The surface that this binder covers on the addiction module toxin RelE is built mainly from helices, with strands and loops along one side. It mixes the nonpolar side chains of leucine, valine, alanine and methionine with charged arginines and aspartates.

The target sequence is: MTHRRQWRDYRTASGRRPLREYLLNLTDVDRAAVLDAMRAVAMDGLRAARHLRGEIWEVRATGENRIYRVLFAAEGRFGQVLLSLETFAKKSQKTPPGKVALAERRLREWRARGVAGGRES

The starting design, a minibinder of 66 residues, is: QISDYAFKLYKKYVKEKAKLSKKVKNGEPLSKVEKKILKLYSKLAKKMSKQFMNDIDGDDDDEEEQ

Predicted complex (target, then binder):
Amino acid sequence: MTHRRQWRDYRTASGRRPLREYLLNLTDVDRAAVLDAMRAVAMDGLRAARHLRGEIWEVRATGENRIYRVLFAAEGRFGQVLLSLETFAKKSQKTPPGKVALAERRLREWRARGVAGGRES
Amino acid sequence: QISDYAFKLYKKYVKEKAKLSKKVKNGEPLSKVEKKILKLYSKLAKKMSKQFMNDIDGDDDDEEEQ
Repeated sequence: MTHRRQWRDYRTASGRRPLREYLLNLTDVDRAAVLDAMRAVAMDGLRAARHLRGEIWEVRATGENRIYRVLFAAEGRFGQVLLSLETFAKKSQKTPPGKVALAERRLREWRARGVAGGRES
Repeated sequence: QISDYAFKLYKKYVKEKAKLSKKVKNGEPLSKVEKKILKLYSKLAKKMSKQFMNDIDGDDDDEEEQ
């Protein structure tokens, strides 16, 4: 059995995929940058990311005029499930505390639903 | 699953499209060939990005592992 790292995105209770929707609305250049940064984490693991707080990690992607951030957690017994929890752009260097809190809440929601919902599909 | 080759090709299309789009934004004329290339790369980048976004959760295909 291989422990290949793979991305998943957070889904709301109704099945909406906020990260997917956000990325689809970016320019091609910025979307490519975000996808490239995410693939780097899948390839190289958490060393390609920055730890923020608790179980929340961040990877950054430089777009044309903005820096994008993907907040995520490494889930599964071997950290092989990279769960994207929130994506945003900001000019400041610091991740807003509200964004980290949102990611933490979404992680709790996913864990509560993932056992029942994610394996049934 | 998207291969490394496919993703590298996608990045190439996006990069070349961005170069030509920047010329247009700056008011620089494009040759007839450059106009065709811009249109082609725009279509290819759009198609590939949609495929990648459909497969962010692309490992819903648990059957391929088990």

Every structure and outcome described here is a computed prediction, not a laboratory measurement.

At the start, the binder's first helix runs along the target from Asp28 to Arg39, while its second helix reaches the target's Arg20, Leu23, Leu24, Arg31 and Leu35. Each variant adds one mutation to the working design, meaning the best design so far, and is compared with it.

As long as Met53Ile is included, the binder is predicted to outbind the starting design. In the second helix, methionine lies against the target's Arg20, Leu23, Leu24, Arg31 and Leu35. Isoleucine keeps to Arg20, Leu23 and Leu24, and the binder's Ile56 gains contact with the target's Met38. A shorter side chain may let the helix settle more comfortably. The mutation is carried forward.

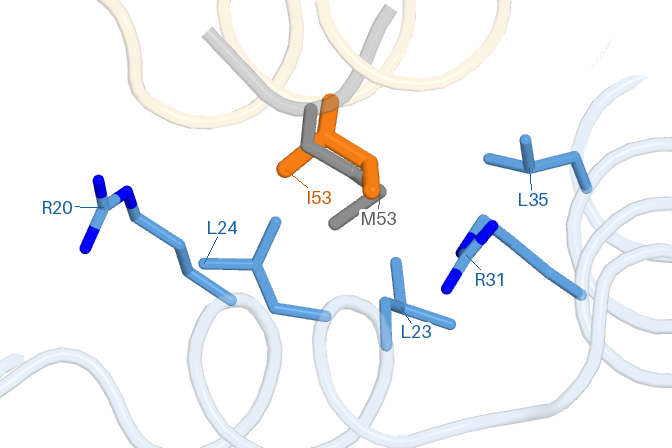
Met53Ile, with the old side chain in gray, the new one in orange, and the target's Arg20, Leu23, Leu24, Arg31 and Leu35 in blue. The close-ups each come from a single predicted structure, whose polar contacts are dashed; some don't hold up in repeat predictions, and the text doesn't count them.

The predicted effect of Phe7Val on affinity is severely detrimental. From the first helix, the phenylalanine ring rests against the target's Leu35, Asp36 and Arg39. With valine the binder cannot be placed reliably, so its new contacts are unknown. The smaller side chain presumably cannot cover the same surface, and Phe7 stays.

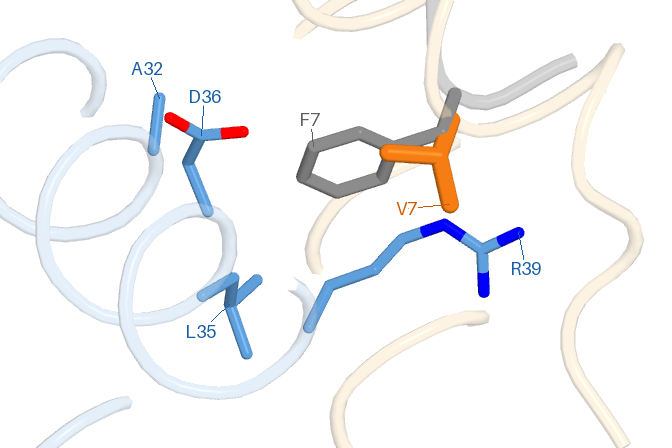
Phe7Val beside the target's Ala32, Leu35, Asp36 and Arg39.

Asp57Phe is computed to be favorable for binding. The aspartate, in the second helix, forms a salt bridge with the target's Arg17 but sits near the like charge of its Asp9. Phenylalanine instead nestles among the target's Trp7, Arg8, Asp9, Arg20, Leu23 and Met38, while the binder's Asp59 takes over the bridge to Arg17. Relief of repulsion and burial of the ring probably outweigh some lost packing along the first helix. Phe57 joins the working design.

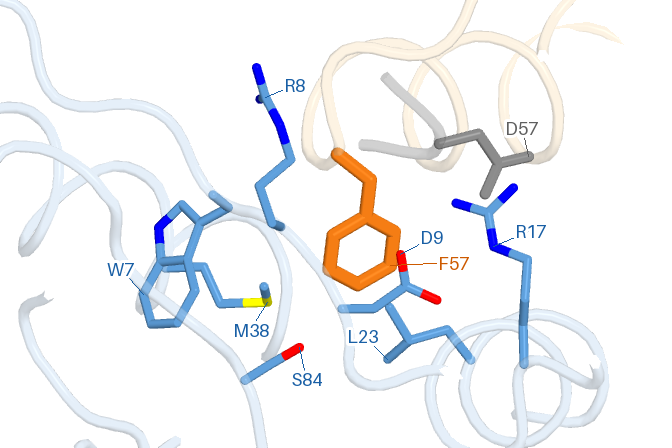
Asp57Phe, with the old binder laid onto the new pose, among the target's Trp7, Arg8, Asp9, Arg17, Leu23 and Met38.

After Phe7Glu, the modelled affinity for the target is far lower. Glutamate touches the target's Arg39 and forms a salt bridge with it, but gives up the ring's contacts with Leu35 and Asp36. The binder's Asp4 loses its own bridge to Arg39, and its Lys11 and Val14 lose some packing. One ion pair seems merely to replace another, at the cost of nonpolar contact. The mutation is dropped.

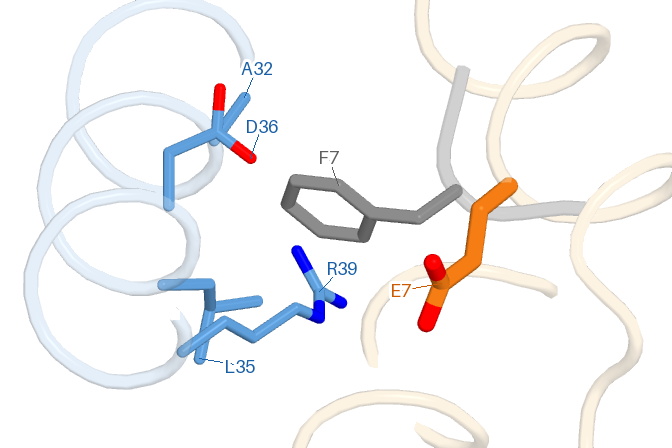
Phe7Glu facing the target's Ala32, Leu35, Asp36 and Arg39.

The Ala45Val variant's predicted affinity rises above that of the working design. Alanine, in the second helix, only grazes the target's Asp28, whereas valine rests against it, and the binder's Val14 regains contact with the target's Ala32. The added methyl groups plausibly fill a small gap, since even a charged residue offers carbon atoms to lean on. Val45 is retained.

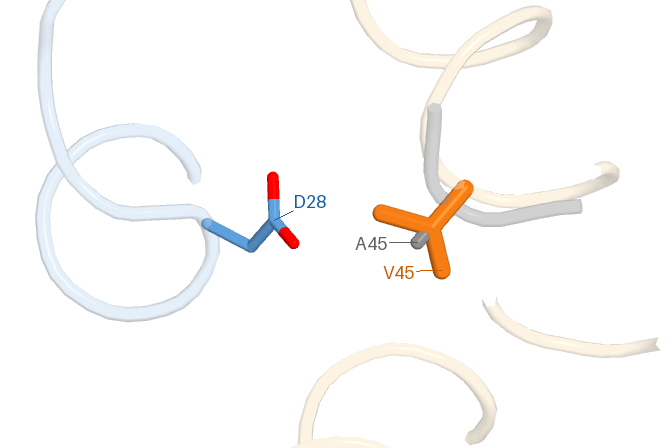
Ala45Val next to the target's Asp28.

With Pro29Lys included, the binder is expected to track the working design closely. The position lies in the loop between the binder's helices, and neither proline nor lysine makes lasting contact with the target. The new charge apparently finds no partner there, so Pro29 remains.

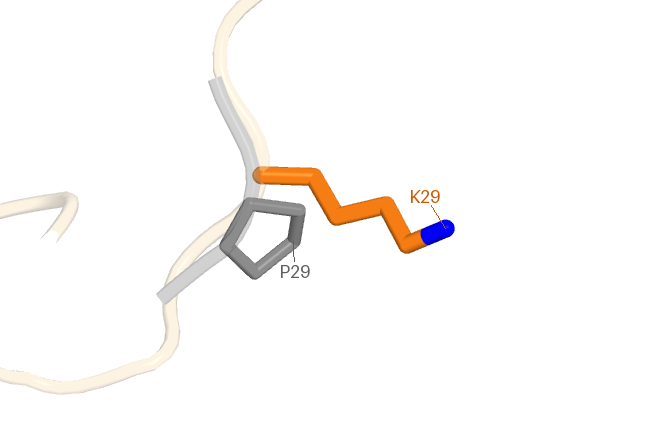
Pro29Lys, with no target residue close enough to be drawn.

No appreciable effect on affinity is expected from Lys17His. Lysine, in the first helix, forms a salt bridge with the target's Asp28, which histidine hardly reaches. The bridge appears to add little, as is common for ion pairs that must compete with water. The working design keeps Lys17.

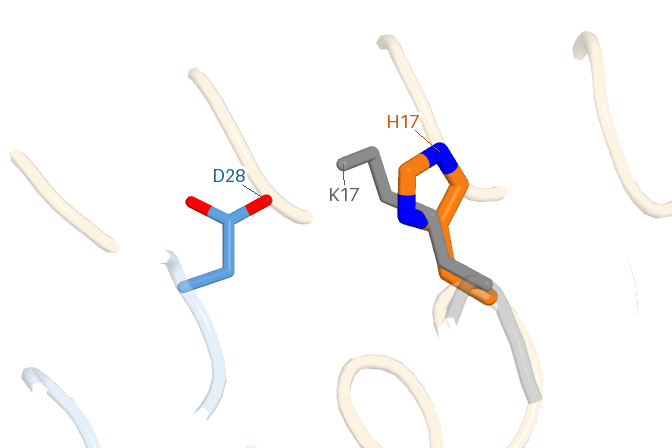
Lys17His near the target's Asp28.

Val45His is predicted to be unfavorable for binding. Histidine replaces valine's packing against the target's Asp28 with a hydrogen bond. Elsewhere, the binder's Val14 leaves the target's Ala32 and its Asp59 loses a salt bridge to the target's Arg11, although its Asp55 gains one to Arg39. The larger, polar ring may shift the binder at a cost that the hydrogen bond does not repay. Val45 stays.

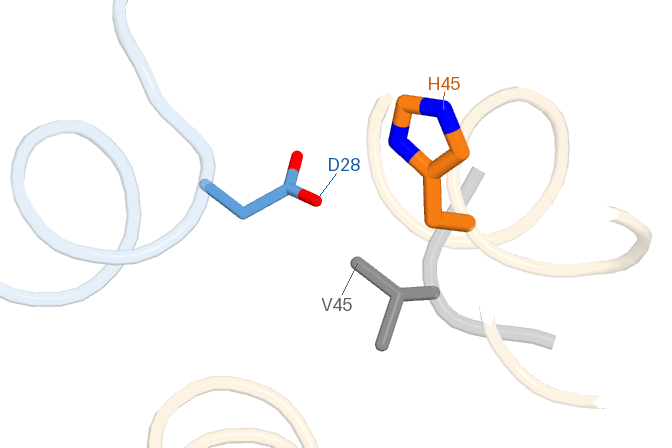
Val45His alongside the target's Asp28.

After Tyr10Val, the computed affinity is much lower. Tyrosine reaches from the first helix to cover the target's Ala32, while valine holds no persistent contact. The binder's Val14 also parts from Ala32, and its Ile56 from the target's Arg39. Because alanine projects so little, a long side chain is probably needed to span the distance to it. Tyr10 is kept.

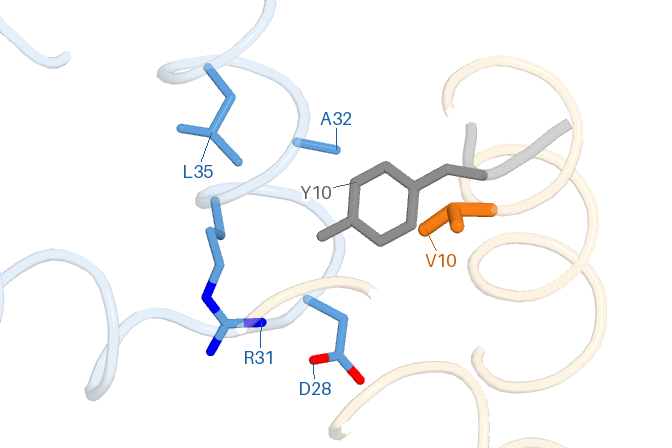
Tyr10Val opposite the target's Asp28, Arg31, Ala32 and Leu35.

The Ser49Asn variant's predicted affinity stays about level with that of the working design. Serine, in the second helix, already leans on the target's Arg31 and hydrogen-bonds to it. Asparagine does the same and adds a hydrogen bond to the target's Asp28. That bond may only repay the cost of taking polar groups out of water, and the mutation is not adopted.

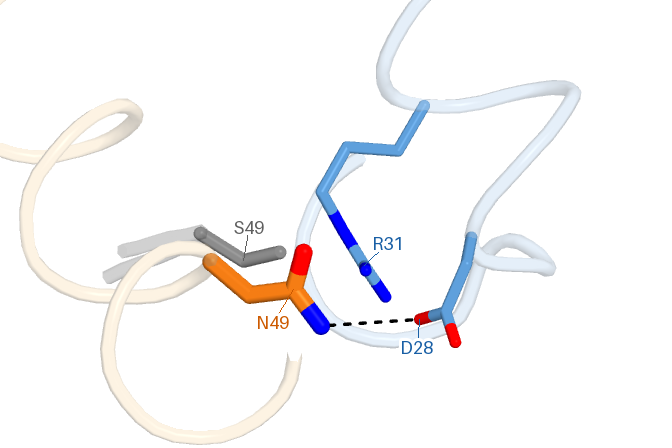
Ser49Asn with the target's Asp28 and Arg31.

As long as Ile53Trp is included, the binder is predicted to underperform the working design by a wide margin. Isoleucine at this stage contacts the target's Arg20, Leu23, Leu24 and Arg31, but tryptophan keeps only Arg20 and Leu23. The binder's Ser49 and Ile56 lose some packing and its Asn54 loses a hydrogen bond to Arg20, although Ile56 gains a backbone hydrogen bond with the target's Trp7. The indole seems too bulky to fit without disturbing its neighbors. Ile53 remains.

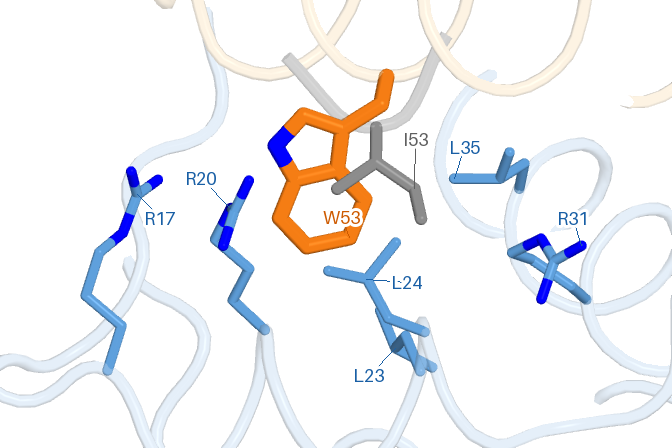
Ile53Trp among the target's Arg17, Arg20, Leu23, Leu24, Arg31 and Leu35.

The expected effect of Val14Ala on affinity is negligible. In the first helix, valine meets the target's Asp28, Val29 and Ala32. Alanine still touches Asp28 and Val29, and the binder's Phe7 picks up Ala32, which may make up for the trimmed side chain. The working design is unchanged.

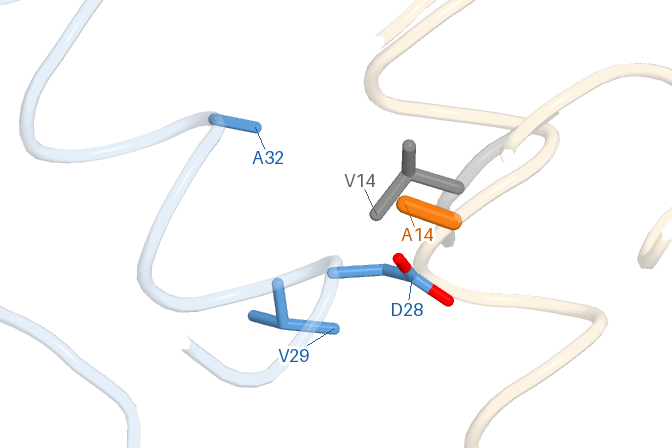
Val14Ala against the target's Asp28, Val29 and Ala32.

Asp55Met is modelled as neutral for binding. At this second-helix position, aspartate and methionine alike merely brush the target's Gln6, so the added nonpolar surface seems to have nowhere to bury itself. The binder's Ile56 loses contact with the target's Arg39 without evident cost. Asp55 stays.

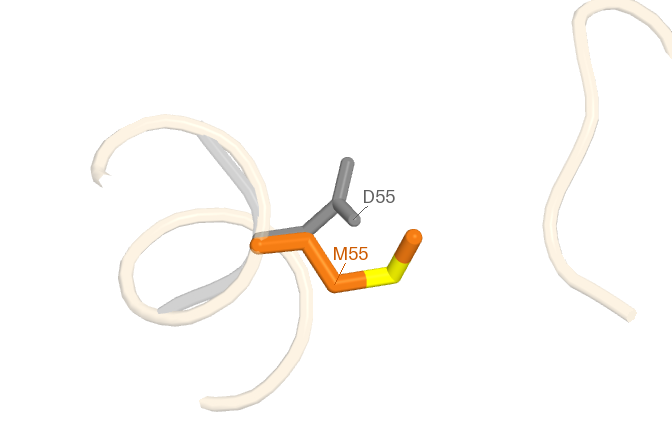
Asp55Met, with no target residue near enough to appear.

After Leu9Asp in the binder's first helix, the predicted affinity is about the same. Neither side chain engages the target consistently, which probably explains why so sharp a change in chemistry matters so little. The binder keeps Leu9.

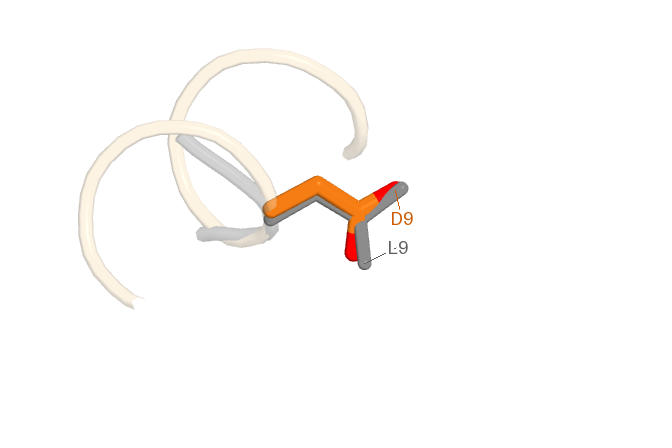
Leu9Asp, with no target residue within drawing range.

The Phe7Tyr variant's computed affinity sinks below that of the working design. Tyrosine preserves the ring's contacts with the target's Leu35, Asp36 and Arg39, and adds hydrogen bonds to the Asp36 side chain and the backbone of Ala32 and Asp36. However, the binder's Val14 loses Ala32 and its Ile56 loses Arg39. Stripping water from the hydroxyl and making room for it may cost more than those bonds return. The mutation is set aside.

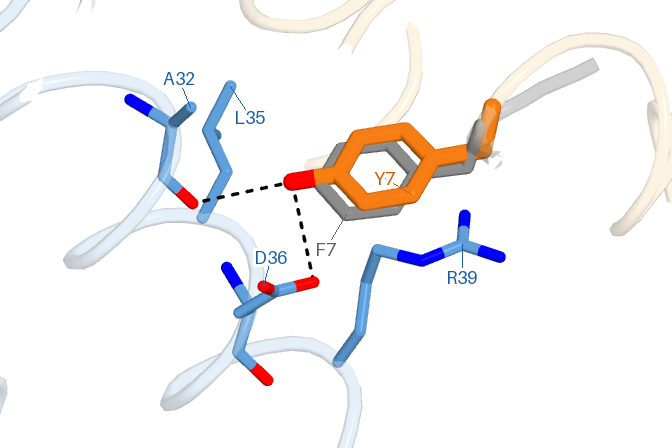
Phe7Tyr near the target's Ala32, Leu35, Asp36 and Arg39.

With Ile53Ala included, the binder is predicted to keep pace with the working design. Alanine retains the target's Leu24 but gives up Arg20, Leu23 and Arg31, and the binder's Lys11, Val14 and Ile56 also shed contacts. These losses do not explain the level result. Taken with methionine and tryptophan, it suggests that avoiding bulk matters more here than filling space. Ile53 is retained.

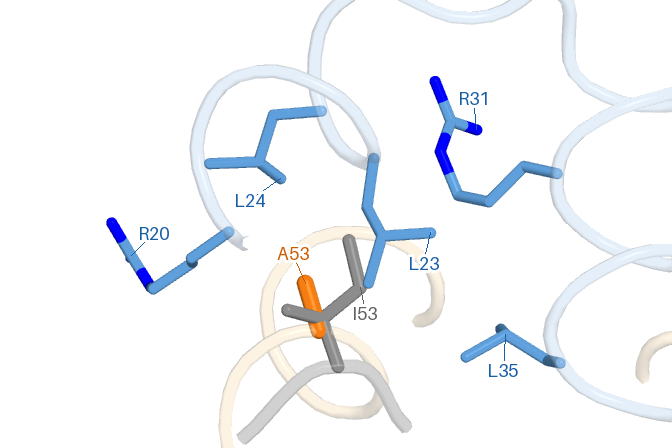
Ile53Ala beside the target's Arg20, Leu23, Leu24, Arg31 and Leu35.

Essentially no effect on affinity is expected from Phe57Trp. Tryptophan keeps all of phenylalanine's partners, extends to the target's Leu19 and Ser84, and hydrogen-bonds to the latter. Meanwhile, the binder's Ile56 loses a backbone hydrogen bond with the target's Gln6, and its Asp59 loses the bridge to the target's Arg11. The site appears to accept either ring, with gains and losses roughly cancelling. Phe57 stays.

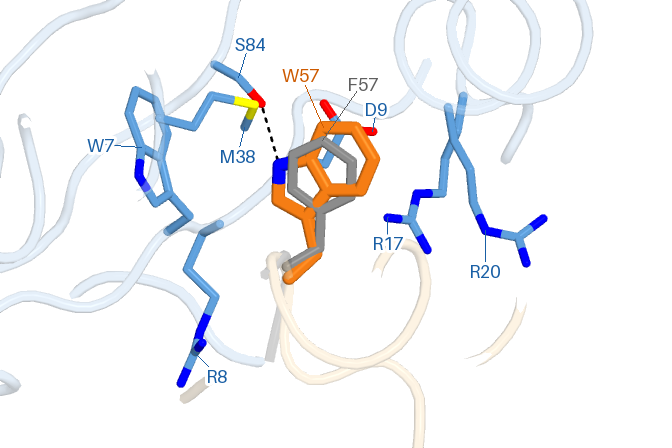
Phe57Trp among the target's Trp7, Arg8, Asp9, Arg20, Met38 and Ser84.

Phe7Val, now made in a design that also carries Phe57 and Val45, is computed to be unfavorable for binding. Valine reaches the target's Arg39 but not Leu35 or Asp36, and the binder's Val14 slips from the target's Ala32. The penalty is plain but smaller than before, perhaps because the second helix now holds the binder in place better. Phe7 is again kept.

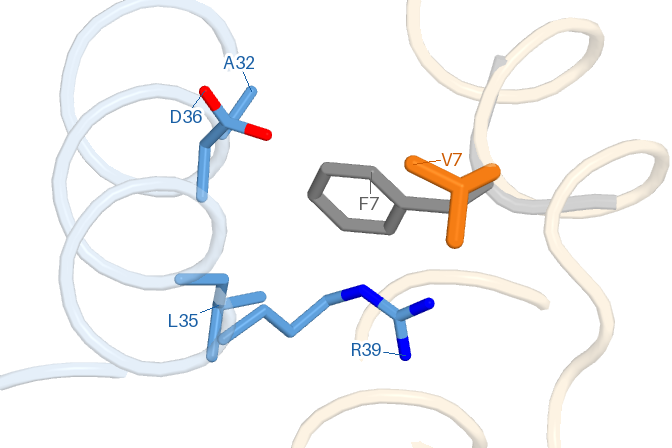
Phe7Val in the later design, facing the target's Ala32, Leu35, Asp36 and Arg39.

After Phe7Trp, the modelled affinity is about the same. Like phenylalanine, tryptophan covers the target's Leu35, Asp36 and Arg39, and it adds contact with Ala32 and a hydrogen bond to Asp36. The binder's Lys11, Val14 and Ile56 each lose some packing, so the larger ring seems to take over surface that they already covered. The mutation is not carried forward.

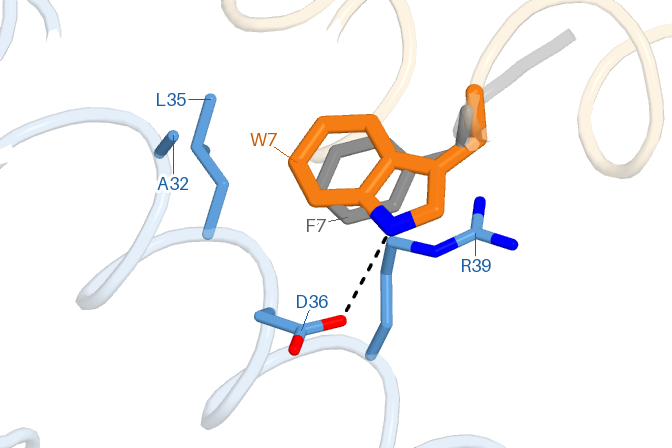
Phe7Trp against the target's Ala32, Leu35, Asp36 and Arg39.

The best design overall combines Met53Ile, Asp57Phe and Ala45Val. It is predicted to bind far better than the starting design, and its interface is modelled with confidence.

Its sequence is: QISDYAFKLYKKYVKEKAKLSKKVKNGEPLSKVEKKILKLYSKLVKKMSKQFINDIFGDDDDEEEQ

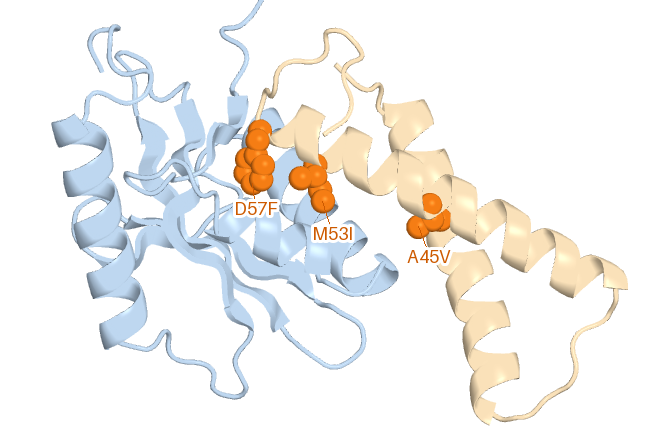
The whole final complex, with the target in pale blue, the binder in pale orange, and the side chains that differ from the start as orange spheres.

Against this surface of RelE, the predictions favor aromatic anchors on both binder helices. Position 7 wants phenylalanine or tryptophan across the target's Leu35, Asp36 and Arg39, while valine, glutamate and even tyrosine fall short. Position 10 does far better with tyrosine over the target's Ala32 than with a short valine. Position 57 wants phenylalanine or tryptophan among the target's Trp7, Leu23 and Met38, rather than an acid beside its Asp9.

Alongside these anchors, the predictions favor compact nonpolar side chains: valine at position 45 against the target's Asp28, and isoleucine or alanine at position 53 by its Leu24. Histidine at the former is best avoided, as are methionine and especially tryptophan at the latter. Binder positions 9, 14, 17, 29, 49 and 55 each tolerate the one substitution tried. Although the target is rich in charge, no variant whose new side chain adds a hydrogen bond or salt bridge improves predicted binding, so well-fitted packing should not be traded away to gain one.